Q: The target is a DUF1659 domain-containing protein from Clostridium: MAKSTNIKSSLFLKYHLGQDDKGKEVYKTQTFNNVRTAAADEDIYSVGMALGSLLPDPIVEIFRKNVHLLTEN

The starting antibody Fv, numbered sequentially along each chain, is: VH: EVQLVESGGGLVQPGGSLRLSCAASGFSLLAFLIHWVRQAPGKGLEWVAAIVELIDLTYYADSVKGRFTISADTSKNTAYLQMNSLRAEDTAVYYCSRIPFPPRFDVWGQGTLVTVSS VL: DIQMTQSPSSLSASVGDRVTITCRASQDIRNNLAWYQQKPGKAPKLLIYSADILQSGVPSRFSGSRSGTDFTLTISSLQPEDFATYYCQQIVFLQFTFGQGTKVEIK

Folding the sequences together gives this model.
């Protein structure tokens, strides 16, 4: 039977920068790769929203990425 | 009750070191940005350093970069400011505070006095 | 860097007066401004954030407003307990710059 262990968590903040000269929407992503793996999604969201609110461009999405190691019990 | 309590201030000679503590109660410091702000006698407020422990992020004012280190111990729910190579202009009351969402410095400690003097 | 220019540096007023304190940002900070009250020997206390939102537990005689890069703190009817120094602060670009402060004295 396999065991799943979260070994790495990352936070991505996606910002809307506006439109380019052809009218296409432009986005930028800021990445934090050293998120505590045990962190609750609610805490990550609160911190991400607080950080994003300190920046000039509006946040449109917040992502959490987890990498899990699968092992035998 | 939500509280921040600073400690570790005192009198130190120029070139010396001190470590300040900021103990949080009533909330987890992981869910907030934790800051140090200082106020020299008779002067205004100056932001010093910030930590976002949840994402391993620290940030410093130019006036203290390379001399001060902010850190946290989540098992003690406490943040720290290690101050090295202290100068007379570092003399101030040091406050810790937090930033929730939406951003604001909503809770402050009572401050701890650091005096750097020969 | 964003500079916050606060005026006046001090004022004297009577209980019941309307008091206005202004703060100008050196560039556009949208609504990312807070106001704090500090009494002698005490830590600052948050009054207003996001330019015009009253912090919980703060009396309704305090209000904030914005016109472009000019921000105003108003005390509609000054009370004896409002004797303090007031600071504006921009909360943008991880700079957290404070104004120089305005000392309010009761006549």
């Amino acid at each position: 039977m396999a065991k799943s262990t979260n070994i790495k968590s990352s936070l991505f903040l996606k910002y809307h920068l506006g439109q380019d000269d052809k009218g296409k929407e432009v986005y930028k992503t800021q990445t934090f790769n050293n998120v505590r793996t045990a962190a609750a999604d609610e805490d990550i969201y609160s911190v991400g929203m607080a950080l994003g609110s300190l920046l000039p461009d509006p946040i449109v999405e917040i992502f959490r990425k987890n990498v899990h190691l699968l092992t035998e019990n | 009750e939500v509280q921040l309590v600073e400690s570790g201030g005192g009198l130190v000679q120029p070139g010396g070191s001190l470590r300040l503590s900021c103990a949080a109660s009533g909330f987890s410091l992981l869910a907030f940005l934790i800051h140090w702000v200082r106020q020299a006698p008779g002067k205004g407020l100056e932001w010093v350093a910030a930590i976002v422990e949840l994402i391993d992020l620290t940030y410093y004012a130019d006036s203290v970069k390379g001399r001060f280190t902010i850190s946290a111990d989540t098992s003690k729910n406490t943040a720290y400011l290690q101050m090295n190579s202290l100068r007379a202009e570092d003399t101030a009351v040091y406050y810790c505070s937090r930033i929730p969402f939406p951003p604001r410095f909503d809770v402050w400690g009572q401050g701890t006095l650091v005096t750097v003097s020969s | 860097d964003i500079q916050m220019t606060q005026s006046p540096s001090s004022l004297s007023a009577s209980v019941g007066d309307r008091v206005t304190i202004t703060c100008r940002a050196s560039q556009d900070i949208r609504n990312n401004l807070a106001w704090y009250q500090q009494k002698p020997g005490k830590a600052p206390k948050l009054l207003i954030y996001s330019a015009d939102i009253l912090q919980s537990g703060v009396p309704s005689r305090f209000s904030g407003s914005r016109s472009g890069t000019d921000f105003t703190l108003t005390i509609s009817s000054l009370q004896p307990e409002d004797f303090a120094t007031y600071y504006c602060q921009q909360i943008v670009f991880l700079q957290f710059t404070f104004g120089q402060g305005t000392k309010v004295e009761i006549k």

A: All structures and binding effects here are computed predictions, not experimental findings.

Q: Is the candidate with HC E53R and F101I predicted to be the better binder?

A: No, predicted worse. In CDR-H2, HC Glu53 forms a salt bridge with target Arg36, and arginine probably turns that attraction into repulsion. In CDR-H3, HC Ile101 keeps phenylalanine's packing on target Met49 and Ala50 but loses Ser53. The starting design remains the reference.

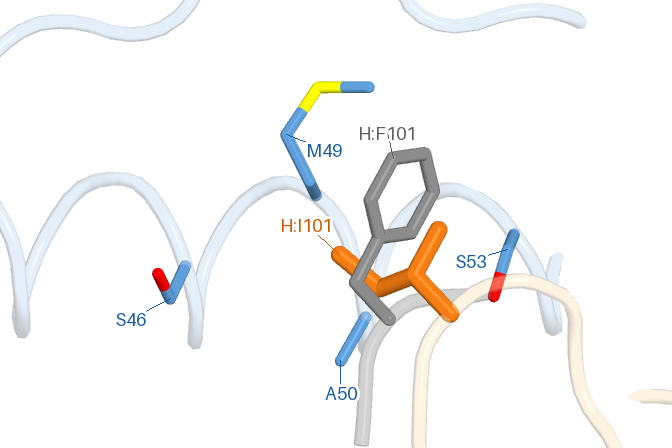
HC F101I near target Met49, Ala50 and Ser53, with the old side chain gray, the new one orange and the target blue. Throughout, dashed lines are the polar contacts of just the one model drawn; the text follows the consensus of the predictions, so the two can differ.

Q: I'm worried HC L33R and I55A with LC F93Y might wreck binding. Should I be?

A: Yes, binding is predicted to worsen sharply, and no reliable complex emerges. In the reference, HC Leu33 packs against target Leu51, HC Ile55 against target Phe32 and Val35, and LC Phe93 against target Pro56. Adding charge and removing bulk at hydrophobic contacts could both hurt.

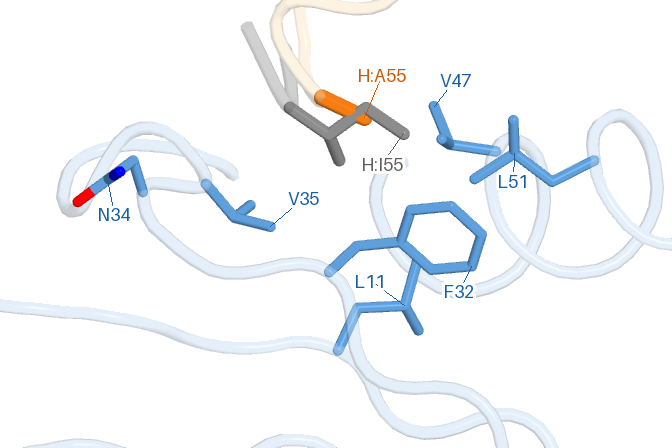
HC I55A near target Phe32 and Val35.

Q: In which direction do LC V92L and F93Y shift affinity?

A: Neither; predicted affinity is about unchanged, so the reference stays. In CDR-L3, LC Val92 only grazes the target, whereas leucine packs on target Leu55 and Pro56 and gains a backbone hydrogen bond to Leu55. LC Tyr93 keeps the Pro56 contact but loses the backbone bond to target Leu54. Gain and loss may cancel.

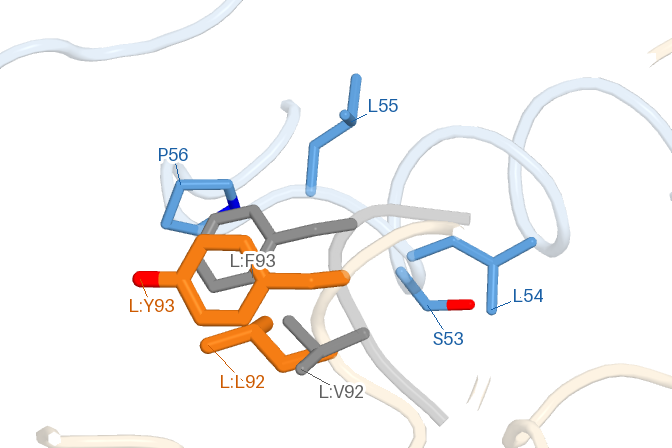
LC V92L and F93Y near target Leu54, Leu55 and Pro56.

Q: Do HC A31S and I55Y with LC N32K disrupt association?

A: No, association is predicted to improve, making this the reference. HC Ser31 hydrogen-bonds to target Asp43, which alanine only brushes. HC Tyr55 extends isoleucine's packing to target Leu11, Val47, Gly48 and Leu51, and bonds to the backbone of Ile44 and Gly48. LC Lys32, longer than the scarcely engaged asparagine, bonds to the backbone of target Ser53 and Leu55. Any of these could contribute.

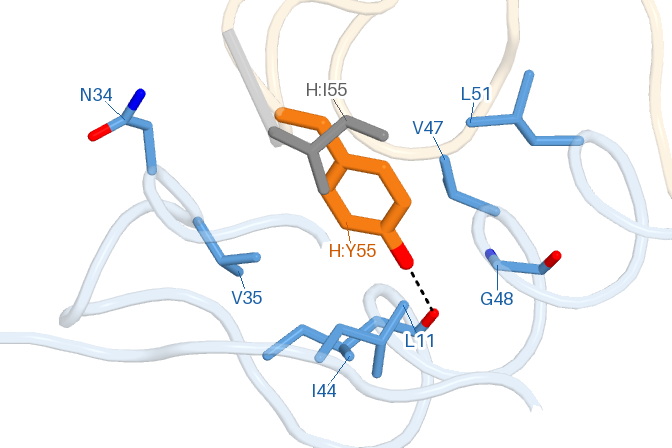
HC I55Y near target Leu11, Ile44, Val47, Gly48 and Leu51.

Q: With HC L30K and F101I plus LC K32I, would binding suffer?

A: Yes, badly, by prediction. HC Lys30 trades packing on target Arg36 for a salt bridge with Asp43. HC Ile101 again loses target Ser53, and LC Ile32 cannot make lysine's side-chain hydrogen bonds. These losses apparently outweigh the new charge pair.

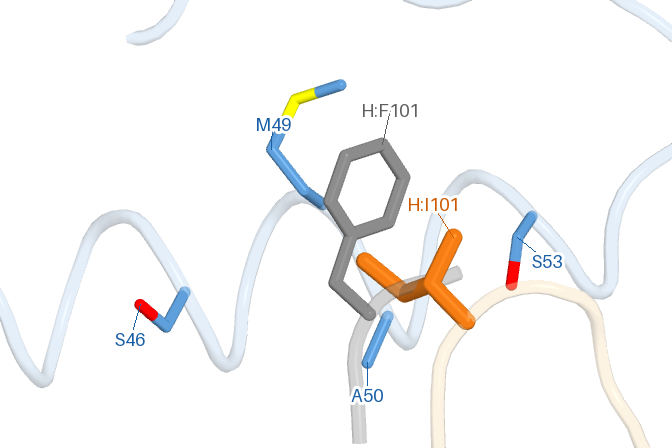
HC F101I near target Met49, Ala50 and Ser53.

Q: Is the candidate with HC F32Y, L54F and Y55E predicted to bind better?

A: No, predicted far worse, with no trustworthy pose. HC Phe32 is peripheral, but HC Leu54 nestles among target Arg36, Ala39, Asp43, Ile44 and Val47, where a ring may not fit. Glutamate at HC 55 would bring charge into the hydrophobic patch tyrosine covers.

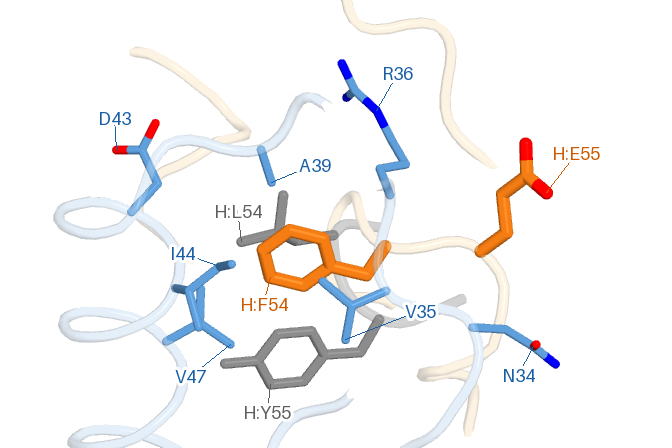
HC L54F and Y55E near target Val35, Arg36, Ile44 and Val47.

Q: Should I worry about HC L54F with LC I91V and L94T?

A: Yes, predicted binding falls steeply, and the pose is again uncertain. LC Ile91 hardly touches the target, while threonine at LC 94 offers target Leu54 less hydrophobic surface than leucine does. HC L54F is suspect once more, though never isolated.

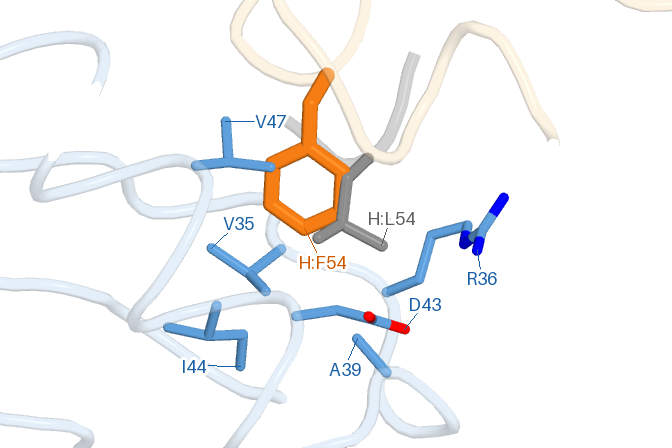
HC L54F near target Ala39, Asp43, Ile44 and Val47.

Q: Which way does affinity move with HC Y55I plus LC I91L and V92L?

A: Upward; affinity likely rises, and this becomes the reference. LC Leu92 reaches target Leu55 and Pro56, now with LC Phe93 retaining its backbone bond. LC Leu91 stays marginal. HC Ile55 packs on target Leu11, Phe32 and Val35 but gives up tyrosine's wider packing and hydrogen bonds, so those appear dispensable here.

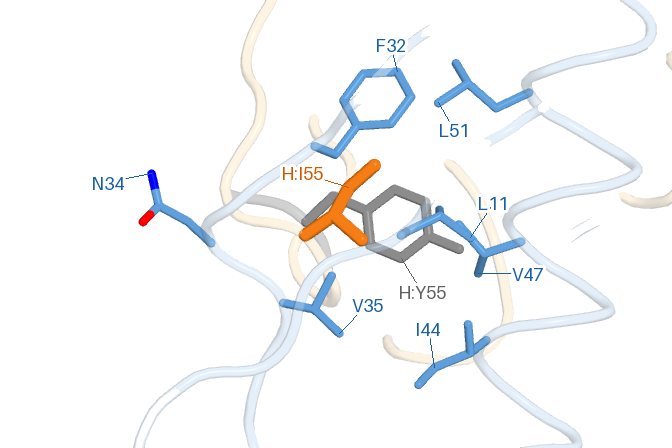
HC Y55I near target Leu11, Phe32 and Val35.

Q: Do HC L57E and P103G with LC R30Y disrupt association?

A: Yes, severely, in the prediction. HC Glu57 still meets target Phe32, but puts a charge against that ring. HC Gly103 loses proline's packing on target Ser53 and Leu54. LC Tyr30 stays on target Pro56 without arginine's hydrogen bond to its backbone.

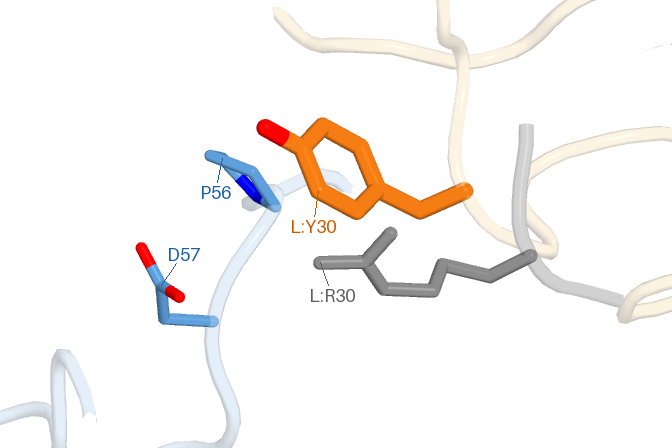
LC R30Y near target Pro56 and Asp57.

Q: Would binding suffer from LC L91R, L92I and L94V?

A: Yes, a large loss is predicted. LC Arg91, like leucine, only skims target Leu54. LC Ile92 keeps target Pro56 but drops Leu55, and the shorter LC Val94 loses target Leu54, as does HC Pro103. Uncovering that leucine is a plausible cause.

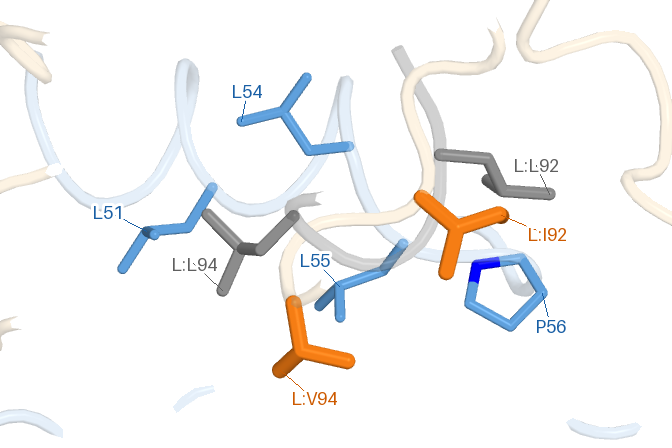
LC L92I and L94V near target Leu54, Leu55 and Pro56.

Q: Is the candidate with HC E53P and I55F plus LC F93G predicted to be better?

A: No, predicted much worse. HC Pro53 forfeits the salt bridge to target Arg36. LC Gly93 keeps its backbone bond but has no ring to lay on target Leu55 and Pro56. HC Phe55 adds packing on target Val47 and Leu51, seemingly too little to compensate.

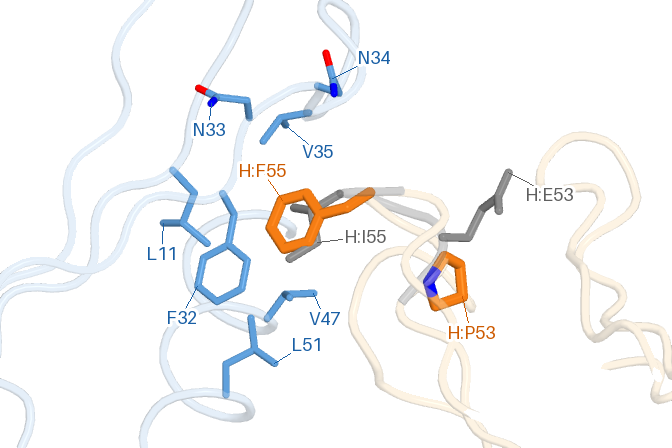
HC I55F and E53P near target Phe32, Val35, Val47 and Leu51.

Q: I'm worried about HC S31N and F32Y with LC L92Y. Should I be?

A: Yes, predicted binding drops heavily, without a credible pose. The mutations replace HC Ser31, which bonds to target Asp43, the peripheral HC Phe32, and LC Leu92 on target Leu55 and Pro56. Larger side chains may crowd these sites, but no contacts are available to confirm it.

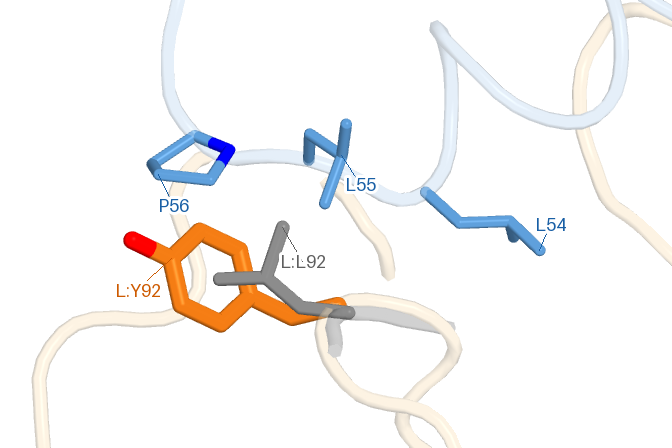
LC L92Y near target Leu55 and Pro56.

Q: How do HC P103A and LC L94I shift affinity?

A: Upward, by prediction, and this is the new reference. HC Ala103 keeps the packing on target Ser53 and Leu54 and adds a hydrogen bond to Ser53 through its backbone, plausibly because alanine has the amide hydrogen proline lacks. LC Ile94 preserves the target Leu54 contact. Elsewhere, LC Arg30 gains a salt bridge with target Asp57.

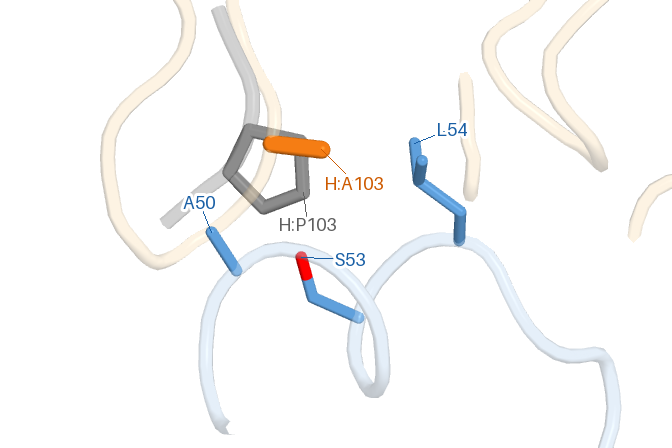
HC P103A near target Ser53 and Leu54.

Q: Do HC F101L with LC L92P and F96D disrupt association?

A: Yes, major disruption is predicted. HC Leu101 holds target Met49 but loses Ala50 and Ser53. LC Pro92 leaves target Pro56. Both LC Asp96 and LC Ile94 lose target Leu54, a hydrophobic residue that probably suits aspartate poorly.

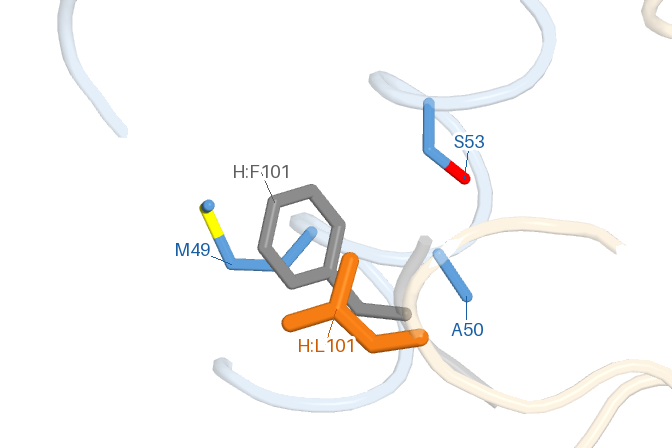
HC F101L near target Met49, Ala50 and Ser53.

Q: Would binding suffer with HC S31T and F32Y plus LC R30D?

A: Yes, it is expected to weaken. HC Thr31 touches target Asp43 but loses serine's hydrogen bonds to Asp43 and Ser46. HC Tyr32 remains peripheral. LC Asp30 loses arginine's hold on target Pro56 and Asp57, and may repel the latter.

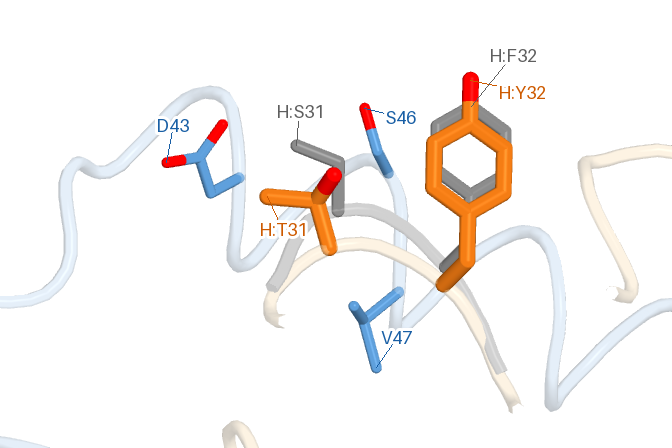
HC S31T and F32Y near target Asp43, Ser46 and Val47.

Q: Is the candidate with HC L54G and F101M plus LC L91F predicted to bind better?

A: No, predicted far worse, with no dependable pose. Glycine removes the HC side chain that packs on target Ala39, Asp43, Ile44 and Val47. Methionine replaces the ring spanning target Met49, Ala50 and Ser53, and LC Phe91 adds bulk at a marginal contact. Their shares cannot be separated.

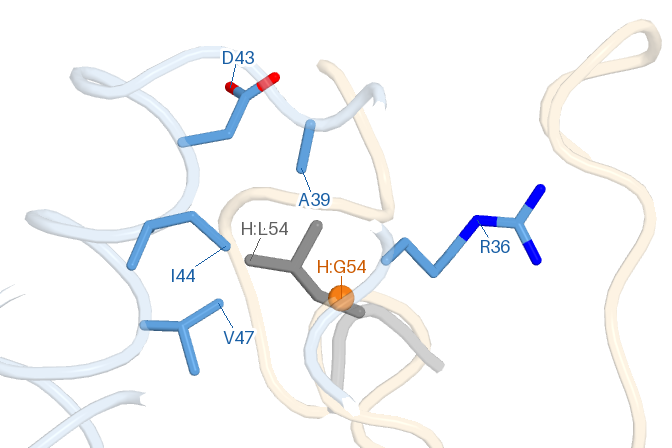
HC L54G near target Ala39, Asp43, Ile44 and Val47.

Q: Which design is best overall?

A: The one carrying HC A31S and P103A with LC N32K, I91L, V92L and L94I. It is predicted to bind far better than the start, with a confidently modelled interface: VH: EVQLVESGGGLVQPGGSLRLSCAASGFSLLSFLIHWVRQAPGKGLEWVAAIVELIDLTYYADSVKGRFTISADTSKNTAYLQMNSLRAEDTAVYYCSRIPFPARFDVWGQGTLVTVSS VL: DIQMTQSPSSLSASVGDRVTITCRASQDIRNKLAWYQQKPGKAPKLLIYSADILQSGVPSRFSGSRSGTDFTLTISSLQPEDFATYYCQQLLFIQFTFGQGTKVEIK

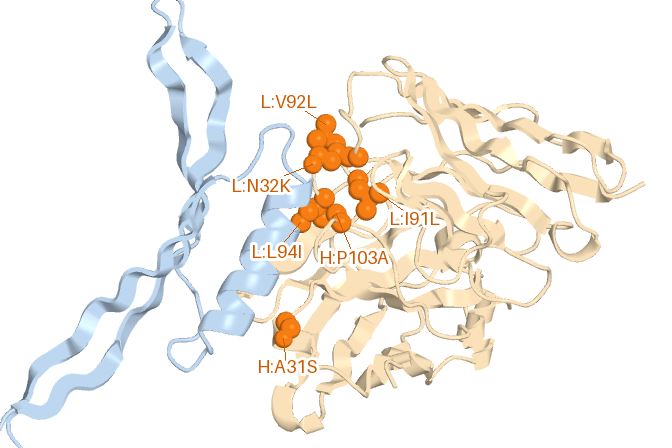
The final complex, with the target pale blue, the binder pale orange and side chains that differ from the start as orange spheres.

Q: What does this target want from a binder?

A: The predictions favor hydrophobic cover of two patches. Around target Phe32, Val35, Val47 and Leu51, they favor leucine at HC 33, 54 and 57, with isoleucine or tyrosine at HC 55. From target Met49 to Pro56, they favor phenylalanine at HC 101, LC 93 and LC 96, leucine at LC 92, isoleucine or leucine at LC 94, and alanine at HC 103.

Polar partners complete the interface: HC Glu53 for target Arg36, HC Ser31 for target Asp43, LC Arg30 for target Asp57, and LC Lys32 for the target backbone.

The predictions disfavor reversing those charges, putting charge on the hydrophobic patches, resizing HC Leu54, or shrinking the side chains over target Leu54 and Pro56 at LC 93, 94 and 96. Because mutations come in groups, each single-position preference is an inference.